Side-chain replacements in a minibinder for a FlgN family protein

The target is a FlgN family protein from Natranaerobius, or possibly one domain of it. Its site is a mostly helical surface where hydrophobic side chains lie among charged ones.

Target sequence: MEKLNEWKQYLEQHRKLTKRFLHLTERQENLLNKEKIDECLNLFDKKKQVMDEITELQKTIAGYKEQYAHLVEEPLLSEIRELQSSSQENMETAMNKIENLEQEFNKRKLNIGEELKRVKQDKQTVNTYFSSKNKSKGEGVFFDKKS

The starting binder has 70 residues, forming two helices and a tail: SRRRRRRRRRRRLRRRYERQVARFERLFEKFKKKLKKSGDPEELRLARRAYKIAKALAYLRYPRDLFEDD

Here is the predicted structure of the unmutated complex.
Amino acid sequence: MEKLNEWKQYLEQHRKLTKRFLHLTERQENLLNKEKIDECLNLFDKKKQVMDEITELQKTIAGYKEQYAHLVEEPLLSEIRELQSSSQENMETAMNKIENLEQEFNKRKLNIGEELKRVKQDKQTVNTYFSSKNKSKGEGVFFDKKS
Amino acid sequence: SRRRRRRRRRRRLRRRYERQVARFERLFEKFKKKLKKSGDPEELRLARRAYKIAKALAYLRYPRDLFEDD
């Protein structure tokens, strides 16, 4: 009885941690939508810490399940299943949102890559214009064949 | 056991991502020094943002790999 109550308490903690992980992910979505990229990035250390805590707690919970699952009767069985289902829903929702975050960061990665190319090309074009009276084949055209 | 092998795999995956991020930080510091010599603040600002985005993408994969392991 005490061990089954401990198992349920660990499952409740697990649900709280998965809900916190989901809430941190939702906050990242909101921050990114507002273009607050640095604040969004600052949450990753905390999310990693929460995920590490979830991982360690899952080991403890698995031990209780292995040792005591055969002793579980109603109403406790339904309570355990509900807690596990709630935690699973939290993580599934969070993973869907993480997929969207990846897509949004990939878009921004490509955009910054294009901006860096334009800035470097603009500097090269201006430099060539001011430093050469005419453009030979080897100086202007040949430099940009790798892009 | 199977459970111990998964725990060791998860530990290795986490360390790999952390080392990957540390590698990005070192490379960016070298790149930043070169950009400061050029004196182009727009290039430096863009490079800082690119580094932050690459770091974010590396960390976003960590929980996905752990969750899908099960």

Every structure and outcome here comes from a model's prediction, not from an experiment. Replacements are always in the binder, and each variant is built on, and compared with, the best design so far.

The first variant combines R14Y, S38E and R49L. Binder Arg14 forms a salt bridge with target Asp52 beside Lys48, Ser38 has no steady partner, and Arg49 rests on target Ile112. Is this variant predicted to bind less well than the starting design?

Result: Yes, its predicted binding is weaker. Tyr14 hydrogen-bonds to target Lys48, Glu38 grazes target Lys123, and Leu49 keeps the Ile112 contact. The lost salt bridge may outweigh these additions.

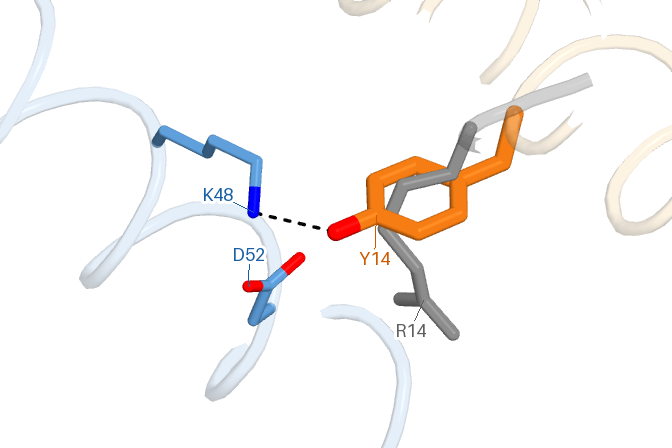
R14Y near target Lys48 and Asp52, with the old side chain gray, the new one orange and target residues blue. In every panel, a dashed line is a polar contact in that particular model; the text follows the consensus of the predictions, so the two can differ.

Next come A56L, R61Q and F67Y. Binder Ala56 sits against target Phe44 and Phe105, Arg61 brushes target Glu102, and Phe67 meets target Met91 and Met95. Are these tolerated without loss of predicted affinity?

Result: No, predicted affinity is lost, and the binder cannot be placed reliably. Crowding at position 56 is one possible cause.

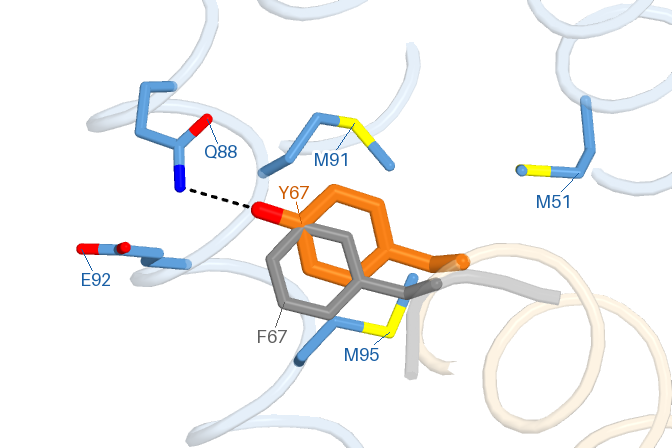
F67Y with target Met51, Met91 and Met95.

Consider E18I, L46Q and L57T. Binder Glu18 pairs with target Lys48. On the second helix, Leu46 touches target Glu115 and Leu116, and Leu57 touches target Glu102, Phe105 and Asn106. True or false: these replacements would favor modelled binding.

Result: False; they would strongly disfavor it. No dependable complex emerges, perhaps because polar side chains replace two leucines that cover target surface.

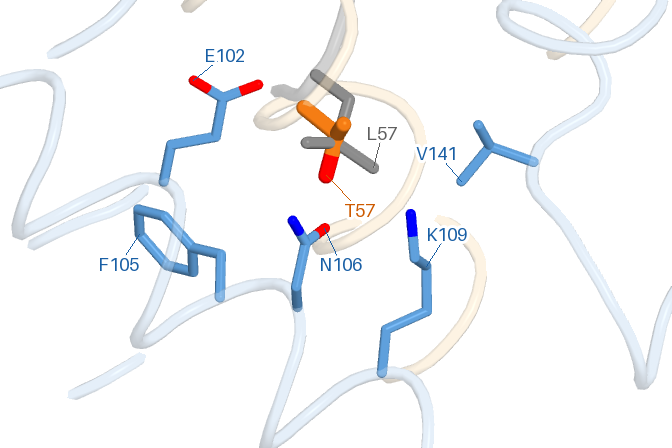
L57T with target Glu102, Phe105 and Asn106.

A47M, A50L and L60K all alter the second helix. The alanines skim target Leu116 and Ile112, while Leu60 sits among target Phe44, Ile98, Leu101, Glu102 and Phe105. Is this variant expected to bind less well?

Result: Yes, it is expected to bind much less well, and it has no trustworthy placement. Burying lysine's charge in a largely hydrophobic pocket is probably costly.

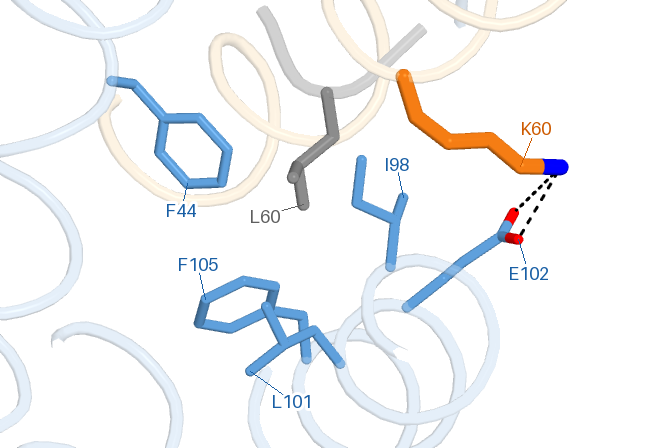
L60K with target Phe44, Ile98, Leu101 and Phe105.

L60Y revisits that pocket, joined by R64Q and L66N in the tail. Binder Arg64 touches target Ile98 and pairs with Glu102, and Leu66 meets target Met51. Is predicted affinity preserved?

Result: No, it falls sharply, and the binding geometry is uncertain. Tyrosine may be too large for the pocket, though the tail also gives up a charge and a hydrophobic side chain.

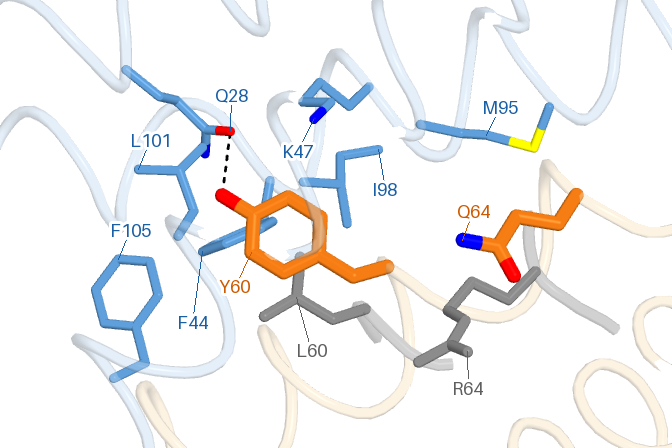
L60Y and R64Q with target Phe44, Met95, Ile98 and Phe105.

Now take R49L, K52R and R64K. Binder Arg49 lies on target Ile112, Lys52 touches target Leu41 and pairs with Asp38, and Arg64 pairs with target Glu102. True or false: this set would favor predicted binding.

Result: False; it would disfavor it. Without a reliable structure, contacts cannot explain why.

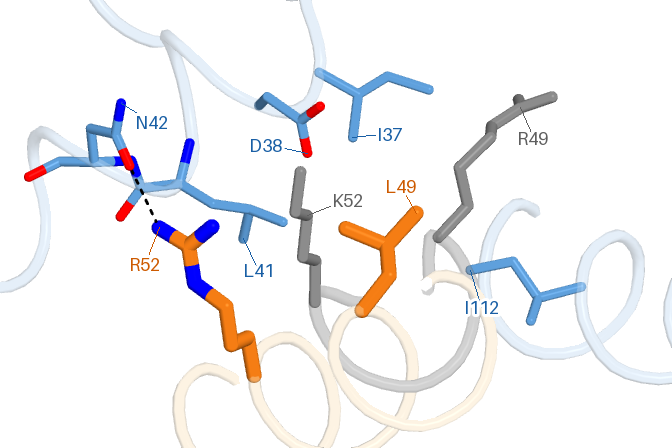
K52R and R49L with target Asp38, Leu41 and Ile112.

E18L, A56K and F67L replace the binder residues facing, respectively, target Lys48, the Phe44 and Phe105 rings, and Met91 with Met95. Would one anticipate a drop in predicted binding?

Result: Yes, predicted binding is far weaker, and the binder's position is unresolved. Lysine may fit poorly where a small alanine meets aromatic rings.

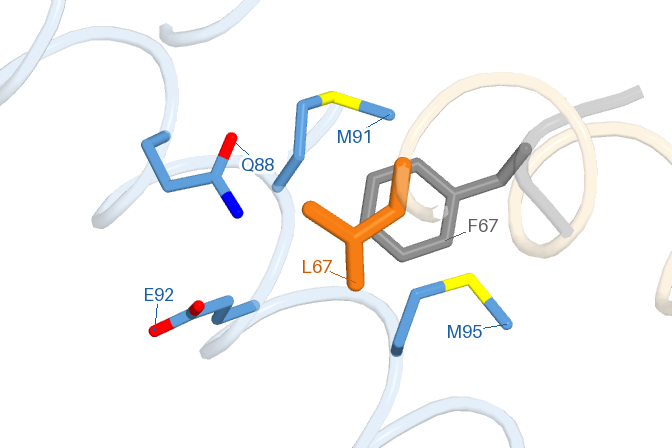
F67L with target Gln88, Met91, Glu92 and Met95.

Another variant carries R7F, K52R and Y59F. Binder Arg7 lies near the like charge of target Lys59, Lys52 pairs with target Asp38, and Tyr59 leans on target Phe44 and Lys48. Are these tolerated without loss of computed affinity?

Result: Yes, and computed affinity even improves greatly, so all three are carried forward. The binder shifts, and Phe7 lies along target Lys59. Arg52 keeps the salt bridge and adds a hydrogen bond to target Asn42, while Phe59 nestles among target Phe21, Phe44, Lys47, Lys48 and Met51. Relief of repulsion and easier burial of a ring without a hydroxyl may both help, though no replacement is tested alone.

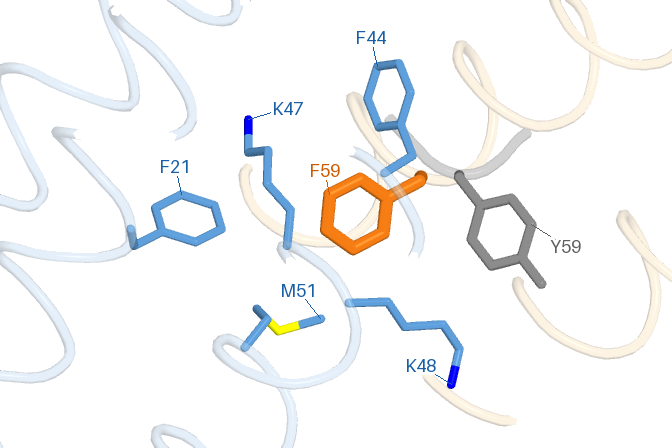
Y59F with target Phe21, Phe44, Lys47, Lys48 and Met51.

Next are F24L, R64K and F67R. Binder Phe24 has no steady partner, Arg64 now meets target Met95 and pairs with Glu102, and Phe67 covers target Met91 and Met95. True or false: these would favor modelled binding.

Result: True, and all three are kept. Leu24 reaches target Phe142, Lys64 meets target Met51, and Arg67 only grazes target Gln58. As the binder shifts, its Phe31 gains target Tyr129 and its Arg61 hydrogen-bonds to target Asn106. The benefit may come from this overall reseating.

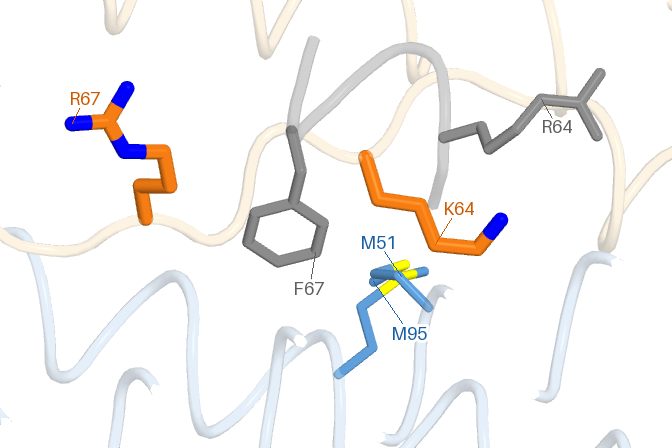
F67R and R64K with target Met51 and Met95, the old binder overlaid on the new pose.

Consider R52K, A54Y and L66I. Binder Arg52 engages target Asp38, Leu41 and Asn42, and Ala54 touches target Phe142 and Phe143. Leu66 lies among target Met51, Met91 and Met95, with a backbone hydrogen bond to Gln58. Is this variant expected to bind less well than the best design so far?

Result: Yes, it is expected to bind much less well. Tyr54 reaches target Lys109, Phe130, Val141 and Phe142, but the binder moves, leaving Lys52 with only Leu41 and Ile66 with only Met51. The lost polar links and methionine contacts plausibly contribute.

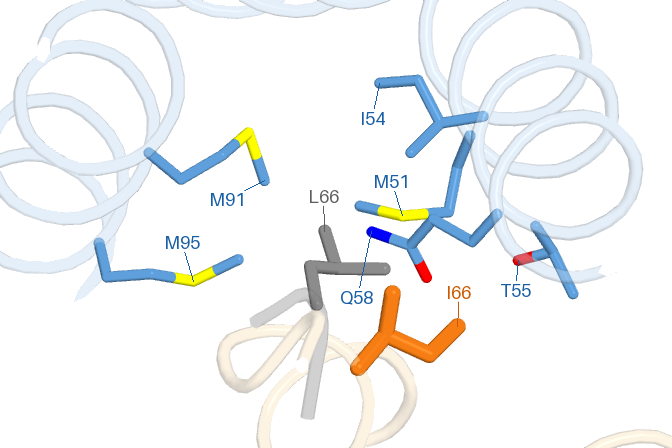
L66I with target Met51, Gln58, Met91 and Met95.

F28Y, A56E and L60A follow. Binder Phe28 touches target Phe142, Ala56 touches target Phe44, and Leu60 fills its pocket. Are they tolerated without loss of predicted affinity?

Result: No, the predicted loss is large. Glu56 pairs with target Lys47 and hydrogen-bonds to Gln28, but Tyr28 and Ala60 hardly reach the target, and the shifted binder loses Arg52's salt bridge. New polar contacts apparently cannot make up for these losses.

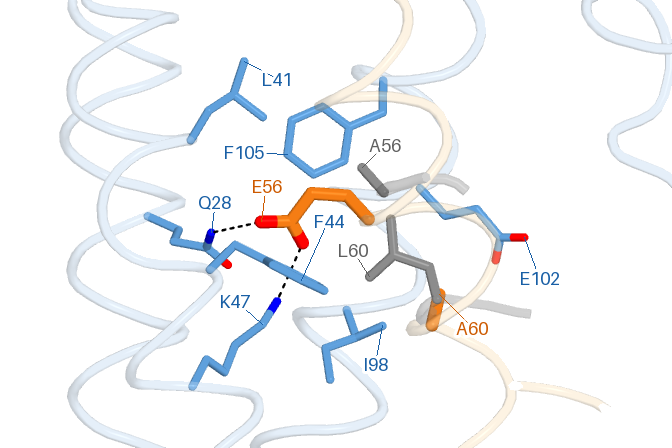
A56E and L60A with target Gln28, Phe44, Lys47 and Ile98.

Now take L27Y, F28P and L66N. Binder Leu27 and Phe28 rest on target loop residues Val141 and Phe142, and Leu66 on the target's methionines. True or false: these would favor computed binding.

Result: False; they would strongly disfavor it. Tyr27 and Pro28 make no lasting contact, and Asn66 trades the methionines for a hydrogen bond to target Thr55. Proline may also distort the first helix.

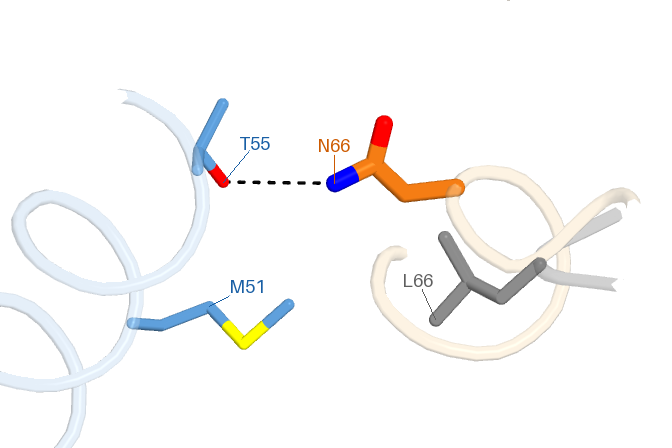
L66N with target Met51 and Thr55, the old binder overlaid on the new pose.

R11Q, L46F and L60E come together. Binder Arg11 has no steady partner, Leu46 spans target Ile112, Glu115, Leu116 and Val119, and Leu60 occupies its pocket. Would one anticipate a drop in predicted binding?

Result: Yes, predicted binding is far weaker, with no dependable arrangement. Glutamate probably suits neither the pocket's hydrophobic walls nor target Glu102.

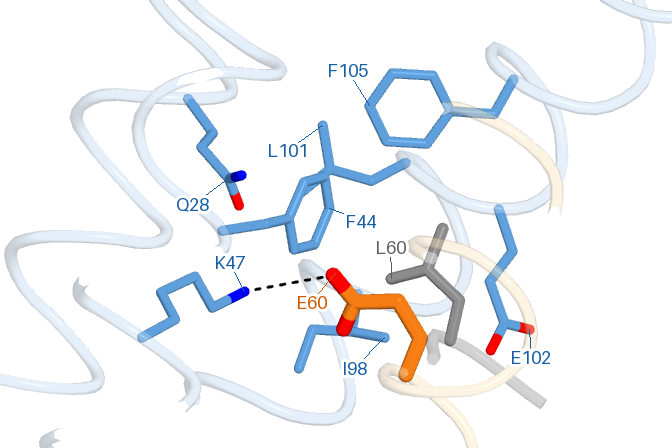
L60E with target Phe44, Ile98, Glu102 and Phe105.

Y17D, L24Y and E42Y replace binder residues that touch target Lys48, Phe142 and Val119, respectively. Is modelled affinity preserved?

Result: No, it drops steeply. Tyr42 adds a hydrogen bond to target Glu115, but Asp17 disengages, Tyr24 merely brushes target Lys109, and binder Arg14 loses its salt bridge. The first helix seems less well seated.

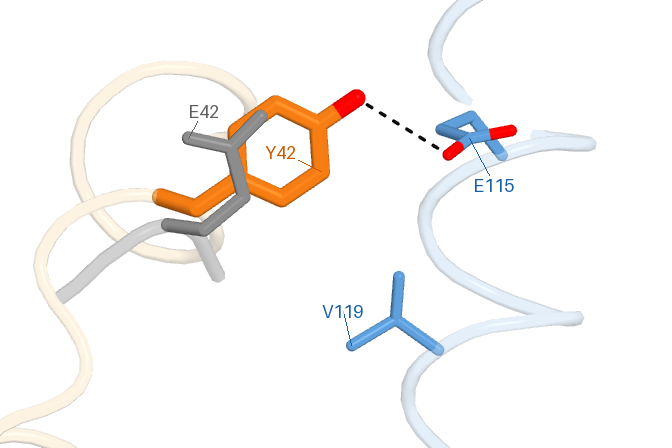
E42Y with target Glu115 and Val119.

Consider L27A, F31A and S38E. Binder Leu27 and Phe31 touch target Val141, Phe31 also meets target Tyr129, and Ser38 has no steady partner. True or false: these would favor predicted binding.

Result: False; it would be about the same, so they are not kept. Ala27 touches target Phe142, Ala31 loses contact, and Glu38 and binder Glu43 pair with target Lys123. Either the larger side chains contribute little, or the salt bridges compensate.

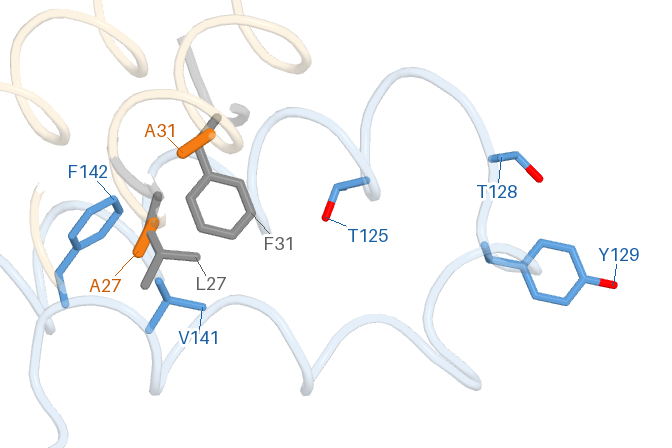
L27A and F31A with target Tyr129, Val141 and Phe142.

Next come R52V, I53W and R67L. Binder Arg52 bonds to target Asp38 and Asn42, Ile53 lies against target Phe105, Arg108, Lys109 and Phe143, and Arg67 skims target Gln58. Is this variant expected to bind less well?

Result: Yes, it is expected to bind much less well. Trp53 extends to target Ile37 and Leu41, and Leu67 meets target Met91 and Met95, but Val52 retains only Leu41. Losing arginine's polar bonds may hurt, and tryptophan's bulk may drive the accompanying shift.

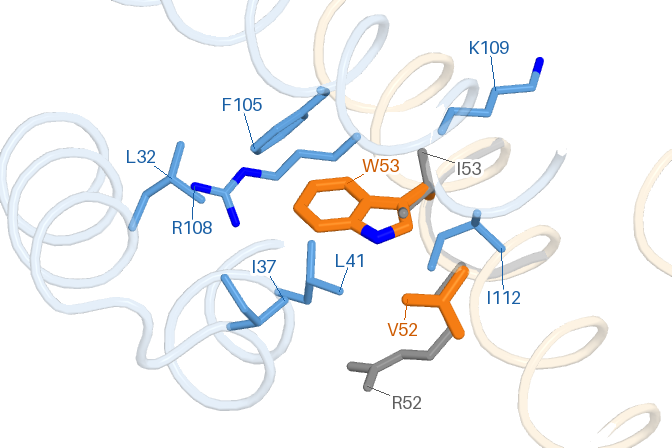
I53W and R52V with target Ile37, Leu41, Phe105 and Arg108.

Now take F7N, S38E and L60I. Binder Phe7 lies along target Lys59, Ser38 lacks a steady partner, and Leu60 reaches target Leu101 within its pocket. Are these tolerated without loss of predicted affinity?

Result: No, predicted affinity is lost. Asn7 disengages, Glu38 grazes target Lys123, and Ile60 stays in the pocket but misses Leu101. Shape may matter there as well as hydrophobicity, though position 7 could equally be responsible.

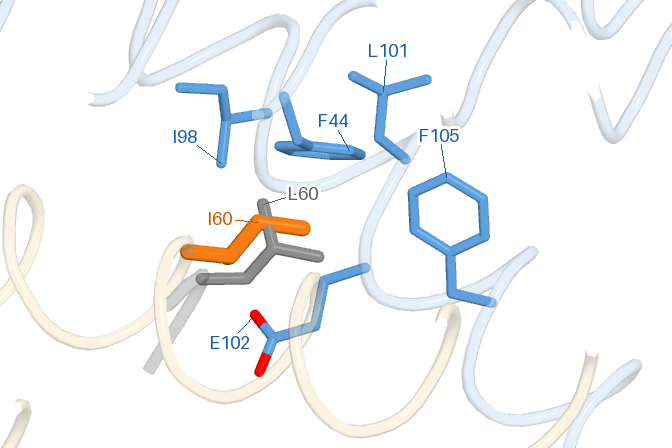
L60I with target Phe44, Ile98, Leu101 and Phe105.

The best design overall carries R7F, F24L, K52R, Y59F, R64K and F67R. It is predicted to bind far better than the start, with a confidently modelled interface.

Final sequence: SRRRRRFRRRRRLRRRYERQVARLERLFEKFKKKLKKSGDPEELRLARRAYRIAKALAFLRYPKDLREDD

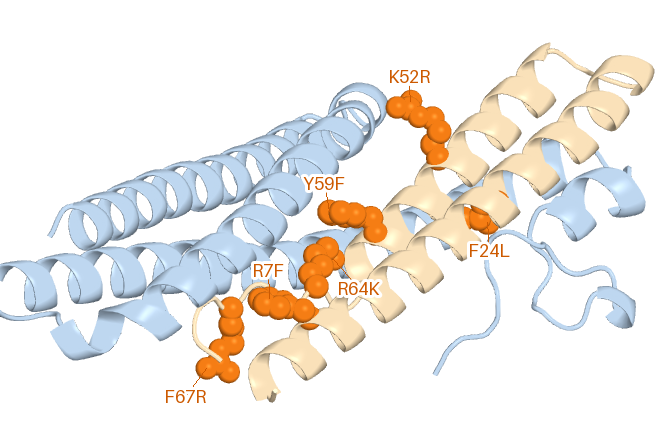
The final complex, with the target pale blue, the binder pale orange and side chains that differ from the start as orange spheres.

The predictions favor a hydrophobic center on the binder's second helix: Leu60 in the pocket between target Phe44 and Phe105, Phe59 reaching target Phe21 and Met51, and a small alanine at 56. Binder Leu46, Ile53 and Leu57 extend this strip, and Leu66 in the tail covers the target's methionines. At the edges, they favor binder Arg52 by target Asp38 and Asn42, Arg14 by target Asp52, Phe7 along target Lys59, and Leu24 against target Phe142.

They disfavor variants that put charge or bulk at binder position 56, replace Leu60 or Leu66, or place proline in the first helix, and an added hydrogen bond seldom offsets lost packing. Because replacements always come in groups, each of these preferences remains an inference.